Editing a minibinder against a DUF1476 protein

The target is a DUF1476 domain-containing protein from Rhodospirillaceae.

Target sequence: MSNVFDDRKKAFEAKYQHDEEQRFRLVSHRNHLFGLWAAEALGLTGADAETYARGVVEVELTARGEDAVIGRVLGDLAARGIDIGEGRLRIKLEKCQGQAEARERAHPREPF

Starting binder, 82 residues: ELTPEQLLRSAGYIEYIYWESDSPETAAEAIKDFIRSLFDAALADELISFLAGSEDDEEALEDGVKKVVRLIRRKIEELARR

Modelled complex:
């Protein structure tokens, strides 16, 4: 095998991993902001709010997509009798996405 | 067990914790807790060993997190080779 083809394949794989790590760091930030907002709505503060928000981020580590995150928060709110529906949750998640993107744009960080 | 995609996501989340924590102590605690929750005991112990002494030393924390991420990437490569 030539060094050129091997080098090109390694560069492509490294870029894919870099882009995916960076993308999921952004997703983690979005979900953490969303989880903190949800924790406040649930009446959680301090360390309890941080623990809840971390749990929200971890939902998407093992399940795909925003629907899992929305479903977790929707269920938790419903269990406490808090009337915030799926549509409002999606609007808030979109706002959290914008906040995370703005922060990343202002303070870009490279994956290790 | 964990897929290459889940491993890649875990690396991204660990970096997020590192960058967003208020202190080395907070970061190290959160990263160790996450590692214990996600990985089997043998791998978790190995990853956590890289964070020894990092709770009060930012440079040690950064070096430890780099080692954690590198080991996770090696696991991804192993799974890709079958």
């Amino acid at each position: 095998m030539s060094n050129v083809f091997d080098d090109r394949k390694k560069a492509f794989e490294a870029k894919y991993q870099h882009d995916e790590e960076q993308r999921f760091r952004l997703v983690s930030h979005r979900n953490h902001l969303f989880g903190l907002w949800a924790a406040e709505a649930l009446g959680l503060t301090g360390a309890d709010a941080e623990t809840y928000a971390r749990g929200v981020v971890e939902v998407e580590l093992t399940a795909r997509g925003e629907d899992a995150v929305i479903g977790r928060v929707l269920g938790d709110l419903a269990a406490r009798g808090i009337d915030i529906g799926e549509g409002r949750l999606r609007i808030k998640l979109e706002k959290c996405q914008g906040q995370a993107e703005a922060r990343e744009r202002a303070h870009p960080r490279e994956p290790f | 067990e964990l897929t290459p995609e889940q491993l890649l996501r875990s690396a991204g989340y660990i970096e997020y914790i590192y960058w967003e924590s208020d202190s080395p102590e907070t970061a190290a605690e959160a990263i160790k807790d996450f590692i214990r929750s996600l990985f089997d005991a043998a791998l978790a112990d190995e990853l956590i060993s890289f964070l020894a002494g990092s709770e009060d030393d930012e440079e040690a924390l950064e070096d430890g997190v780099k080692k954690v991420v590198r080991l996770i990437r090696r696991k991804i490569e192993e799974l890709a080779r079958r």

Every structure and binding outcome described here comes from a computational prediction, and none has been measured.

Problem: What does Y13V/L38N, in binder helices 1 and 2, do to the starting design?

Solution: The modelled interaction gets stronger, and this becomes the working design. Y13 lies against target R54, V57 and L61, whereas the compact V13 keeps only V57. L38 just grazes target T62, while N38 settles against L61. A large ring seems unnecessary at position 13, though either edit could supply the gain.

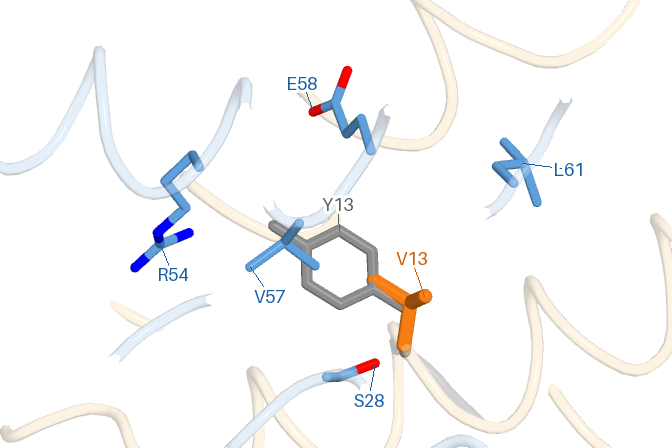
Y13V near target R54, V57 and L61, with the old side chain gray, the new one orange and target residues blue. In every panel, a dashed line is a polar contact in that particular model; the text goes by what most predictions agree on, which may be fewer bonds.

Problem: How does the working design respond to Y18M/F34Q, in helices 1 and 2?

Solution: Predicted affinity is much lower, so both edits are dropped. M18 still meets target F112, but Q34 retains only L61 where F34 spans target E58 and L61. Nearby contacts shift too, with binder V13 moving from target V57 to L61. Flexible chains may cover these surfaces less well than aromatic rings.

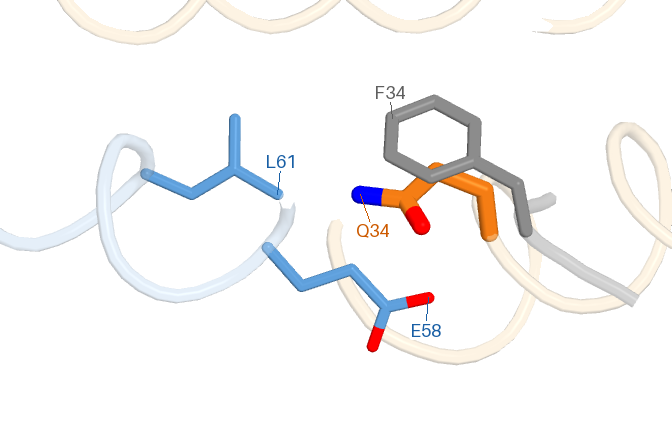
F34Q beside target E58 and L61.

Problem: What follows from Y16F, which removes a hydroxyl from helix 1?

Solution: The edit is computed to be favorable and is carried forward. The ring stays against target S28, H29 and H32, giving up its hydrogen bond to H32 and its contact with R25. Binder V13 gains target F24, and binder E15 gains target R25. The hydrogen bond may not have repaid the cost of taking the hydroxyl out of water.

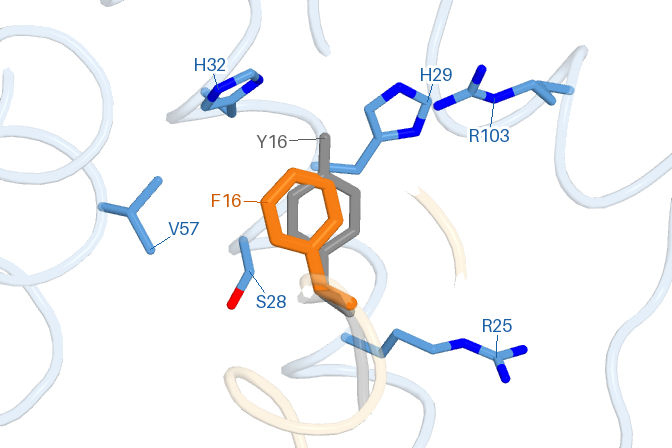
Y16F among target R25, S28, H29 and H32.

Problem: How does F16P/Y18R, both in helix 1, fare?

Solution: It comes out far behind in the prediction and is discarded. The binder cannot be placed reliably, so there are no new contacts to read. Proline lacks the backbone hydrogen a helix needs and may distort helix 1. The pair also removes the rings facing target H29, H32 and F112.

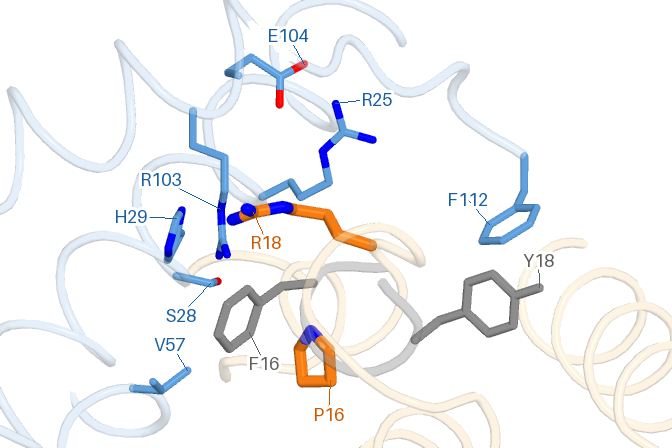
F16P/Y18R laid onto the earlier design's pose, with target R25, S28, H29 and F112.

Problem: What is the effect of R9K/R73L, in helices 1 and 4?

Solution: The modelled interaction gets weaker, and both arginines stay. K9 remains against target F24 and L61 and adds a salt bridge to E60, though it loses a hydrogen bond to the L61 backbone. L73 rests on target Q17 but cannot reproduce R73's salt bridge to target E21 or its hydrogen bond to the F112 backbone. Losing those polar links is a plausible cause.

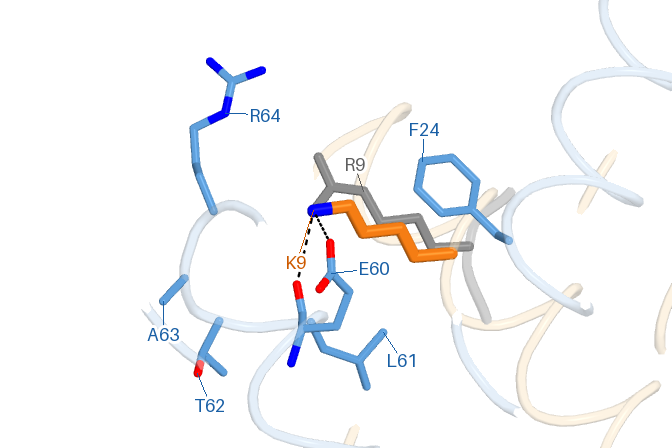
R9K with target F24, E60, L61 and R64.

Problem: Where does L8Y/E62F, adding rings to helices 1 and 4, leave the design?

Solution: The pair is predicted to be deleterious and is left out. L8 fits along target Q17, E20 and E21, while Y8 reaches only Q17. F62 makes fuller contact with target F112 than E62 does, but any benefit there may be outweighed by the poorer fit at position 8.

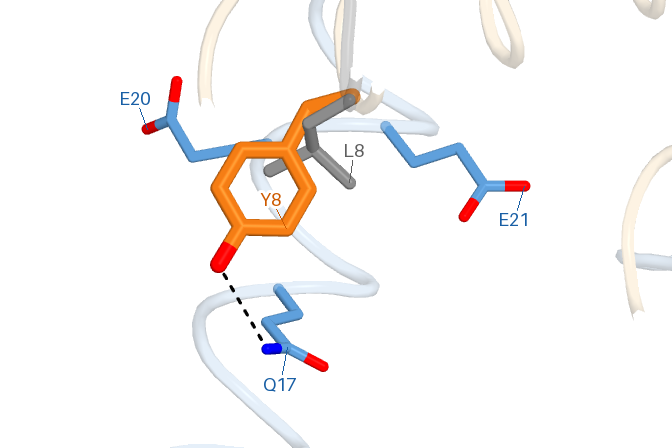
L8Y alongside target Q17, E20 and E21.

Problem: What happens when E15I removes a charge from helix 1?

Solution: Predicted affinity is lower, so E15 remains. This glutamate sits near the like charge of target E21, but it also forms a salt bridge with target R25. Isoleucine touches target R25 and F112 without that bridge, and binder V69 loses F112. The attraction apparently matters more than the repulsion.

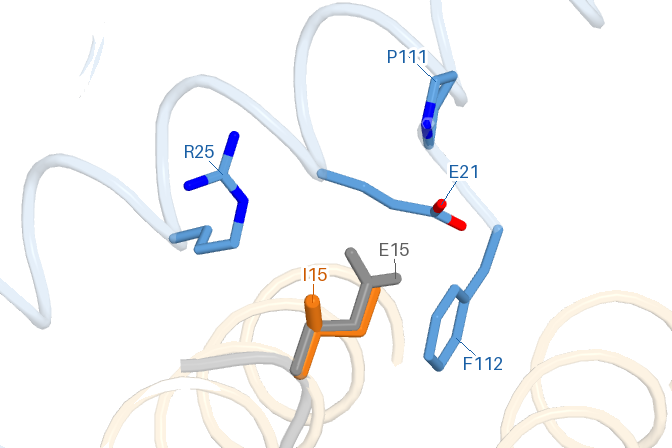
E15I near target E21, R25 and F112.

Problem: How does V13L/V69F, enlarging valines in helices 1 and 4, compare with the working design?

Solution: It is computed to be unfavorable, and the valines are retained. L13 keeps target V57 but trades F24 for E58. F69 adds target E21 to the existing contact with F112. The contacts give no clear cause, although extra bulk at either site could disturb the fit.

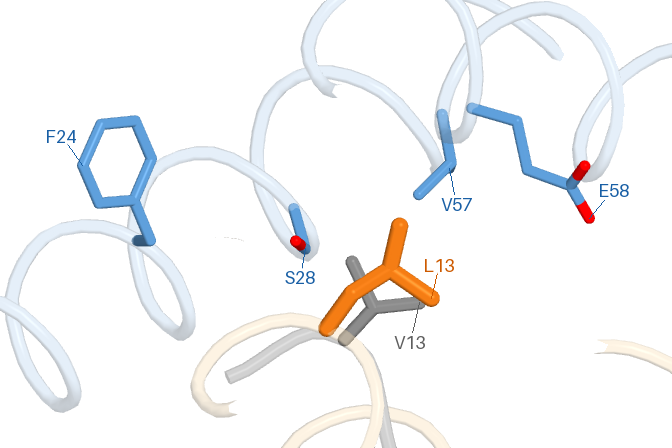
V13L with target F24, V57 and E58.

Problem: What comes of E20P/V69L, in helices 1 and 4?

Solution: This step is predicted to be neutral and is not adopted. Binder E20's salt bridge with target R103 disappears, and P20 only brushes target R109. L69 lies against target F112 as valine does. Proline may be tolerated here because position 20 is nearer the end of the helix than position 16.

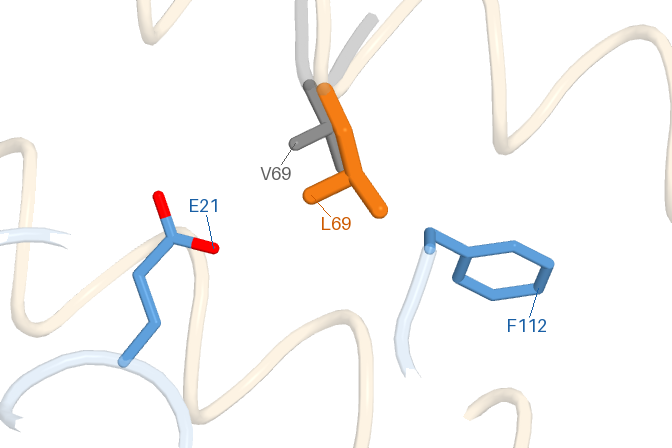
V69L next to target E21 and F112.

Problem: What does shortening side chains in helices 1 and 2 with E5D/F34V do?

Solution: The variant comes out behind in the prediction and is set aside. D5 preserves the salt bridge to target R64, but V34 holds only target E58 and loses L61. Together with the step containing F34Q, this suggests that position 34 needs a ring broad enough to cover both, though neither edit is tested alone.

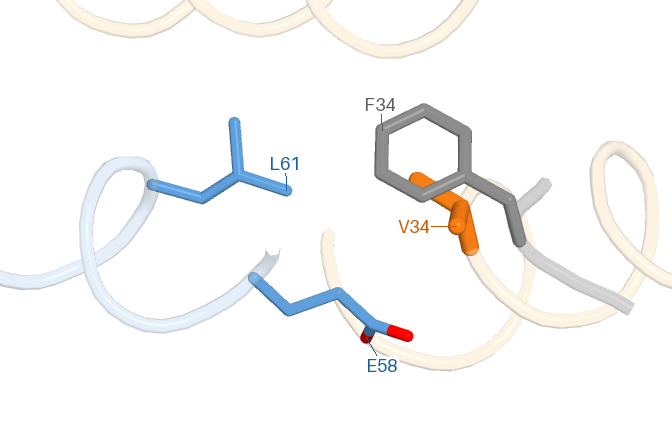
F34V beside target E58 and L61.

Problem: How does the prediction respond to G12M/E62R, in helices 1 and 4?

Solution: The modelled interaction weakens, and the pair is dropped. G12 lies just within reach of target E21, F24, R25 and S28. M12 presses against E21, F24 and R25, but binder neighbors L8, A11 and V13 lose target E20, E21 and F24 respectively, as if methionine were wedging the helices apart. R62 only skims target E110 and F112.

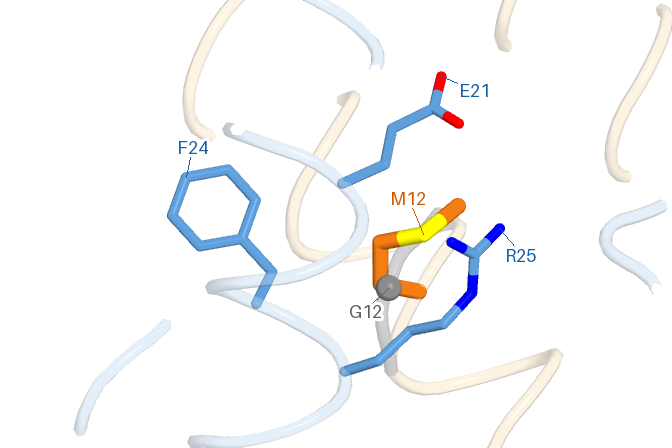
G12M facing target E21, F24 and R25.

Problem: What is the result of Q6W/A11V, both in helix 1?

Solution: Predicted affinity is about the same, and the working design stands. W6 leans on target L61, which Q6 scarcely reaches, and V11 meets target E21 as alanine does. The added hydrophobic bulk seems to fit without offering a net advantage.

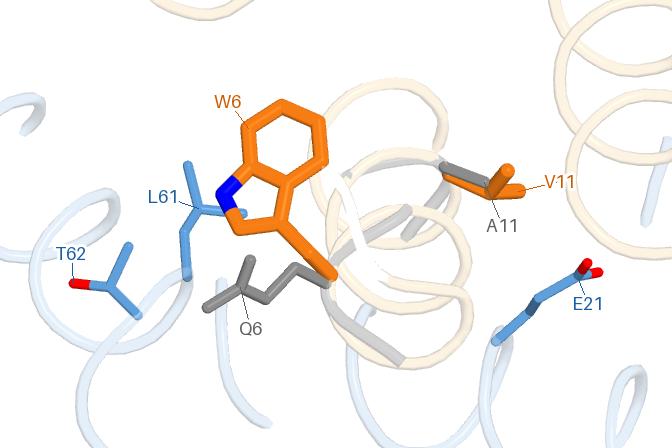
Q6W/A11V with target E21, L61 and T62.

Problem: What does R9Q, in helix 1, do on its own?

Solution: It comes out level in the prediction, so R9 stays. Glutamine keeps the contacts with target F24 and L61 and the hydrogen bond to the E60 backbone. A positive charge therefore seems dispensable here, which points toward R73L as the likelier liability in R9K/R73L.

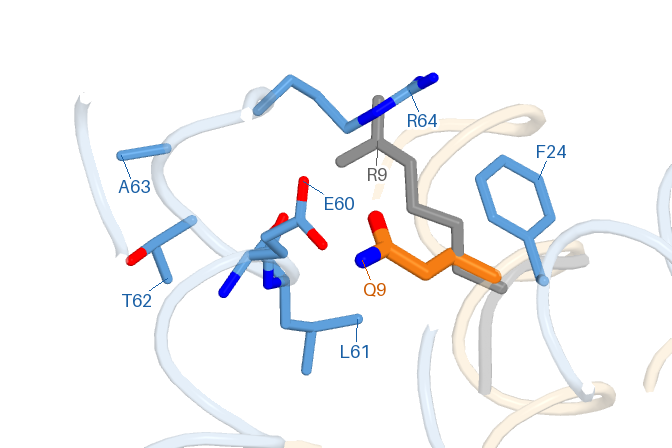
R9Q among target F24, E60, L61 and R64.

Problem: How does A30Y/E62R, in helices 2 and 4, fare?

Solution: The modelled interaction gets much stronger, and both edits join the working design. A30 hardly reaches target R54, whereas Y30 lies against it, a pairing that suits an aromatic ring and an arginine. R62 forms a salt bridge with target E110. Binder F16 also regains target R25, and binder E20 recovers a salt bridge to target R109. The credit cannot be divided, and E62R makes no such bridge alongside G12M, so its effect may depend on context.

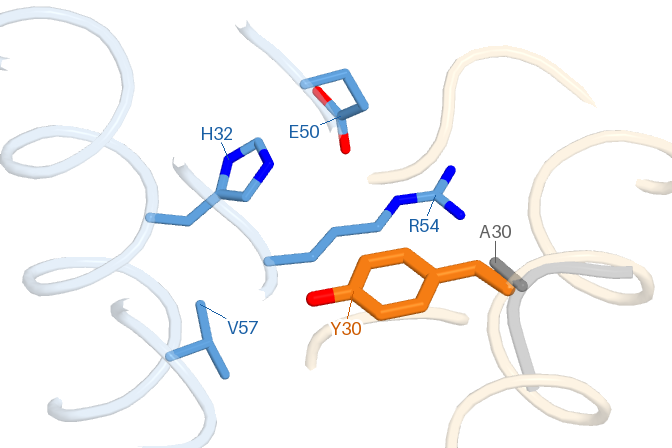
A30Y near target H32, E50, R54 and V57.

Problem: What follows from W19I/Y30E, in helices 1 and 2?

Solution: The pair is predicted to be strongly deleterious and is rejected. W19 spans target R109 and F112, while I19 keeps R109, adding a backbone hydrogen bond, but loses F112. E30 replaces the ring's contact with target R54 by a salt bridge. Binder F16 and E20 lose packing as well. The new polar links apparently cannot make up for the missing aromatic surfaces.

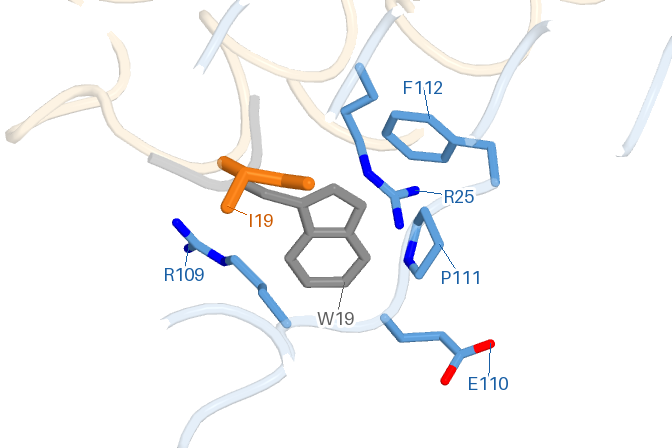
W19I with target R25, R109 and F112.

Problem: What is the effect of V13I/I76R, in helices 1 and 4?

Solution: Predicted affinity is essentially unchanged, and neither edit is kept. I13 touches target L61 as well as V57. R76 hydrogen bonds to target Q17, which I76 only grazes, while binder L8 loses Q17. These gains and losses may cancel.

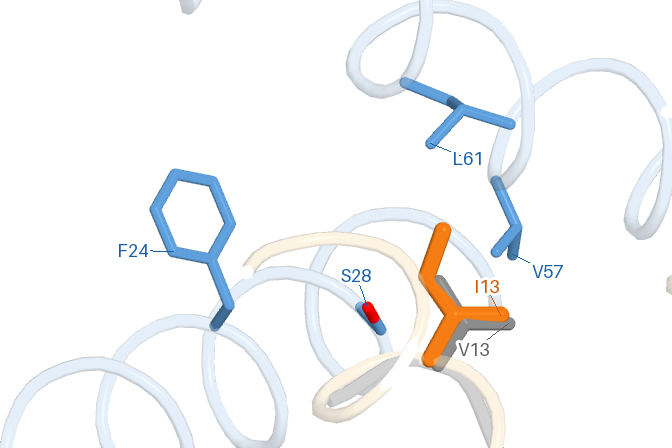
V13I near target F24, V57 and L61.

The best design overall carries Y13V/Y16F/A30Y/L38N/E62R. It comes out far ahead of the start in the prediction, with a confidently modelled interface.

Final binder: ELTPEQLLRSAGVIEFIYWESDSPETAAEYIKDFIRSNFDAALADELISFLAGSEDDEEALRDGVKKVVRLIRRKIEELARR

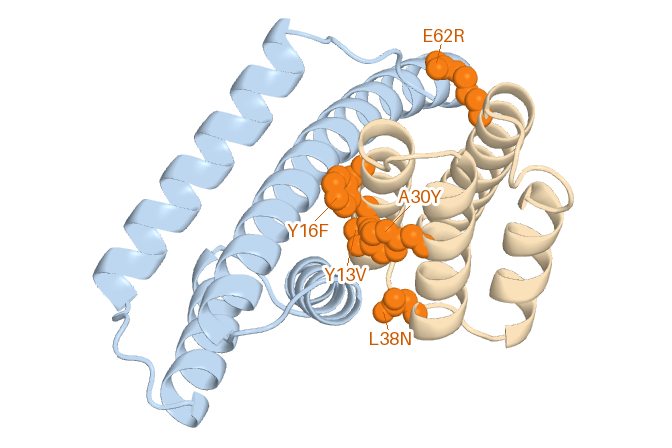
The whole final complex, with the target pale blue, the binder pale orange and side chains that differ from the start as orange spheres.

Against this target, the predictions favor an unbroken helix 1 lying close to the target's helical surface. That means leucine at binder position 8 along target Q17, E20 and E21, glycine at 12, valine or isoleucine at 13 against target V57, and phenylalanine at 16 over target S28, H29 and H32. Position 9 accepts arginine or glutamine, each donating a hydrogen bond to the target E60 backbone. In helix 2, they favor rings at 30 against target R54 and at 34 across target E58 and L61, with binder N38 hydrogen bonding to E58.

Around the target's C-terminal tail, the favored design surrounds F112 with binder Y18, W19, V65, K66 and V69. Charges pair up nearby: binder E20 with target R103 and R109, binder R62 with target E110, and binder R73 with target E21. Glutamate is also preferred to isoleucine at binder position 15, beside target R25.

The predictions argue against proline at binder position 16, tyrosine at 8, bulk at 12, loss of the arginine at 73, and replacing the rings at 18, 19, 30 or 34. These cautions come from paired edits, so the share of each position remains an inference.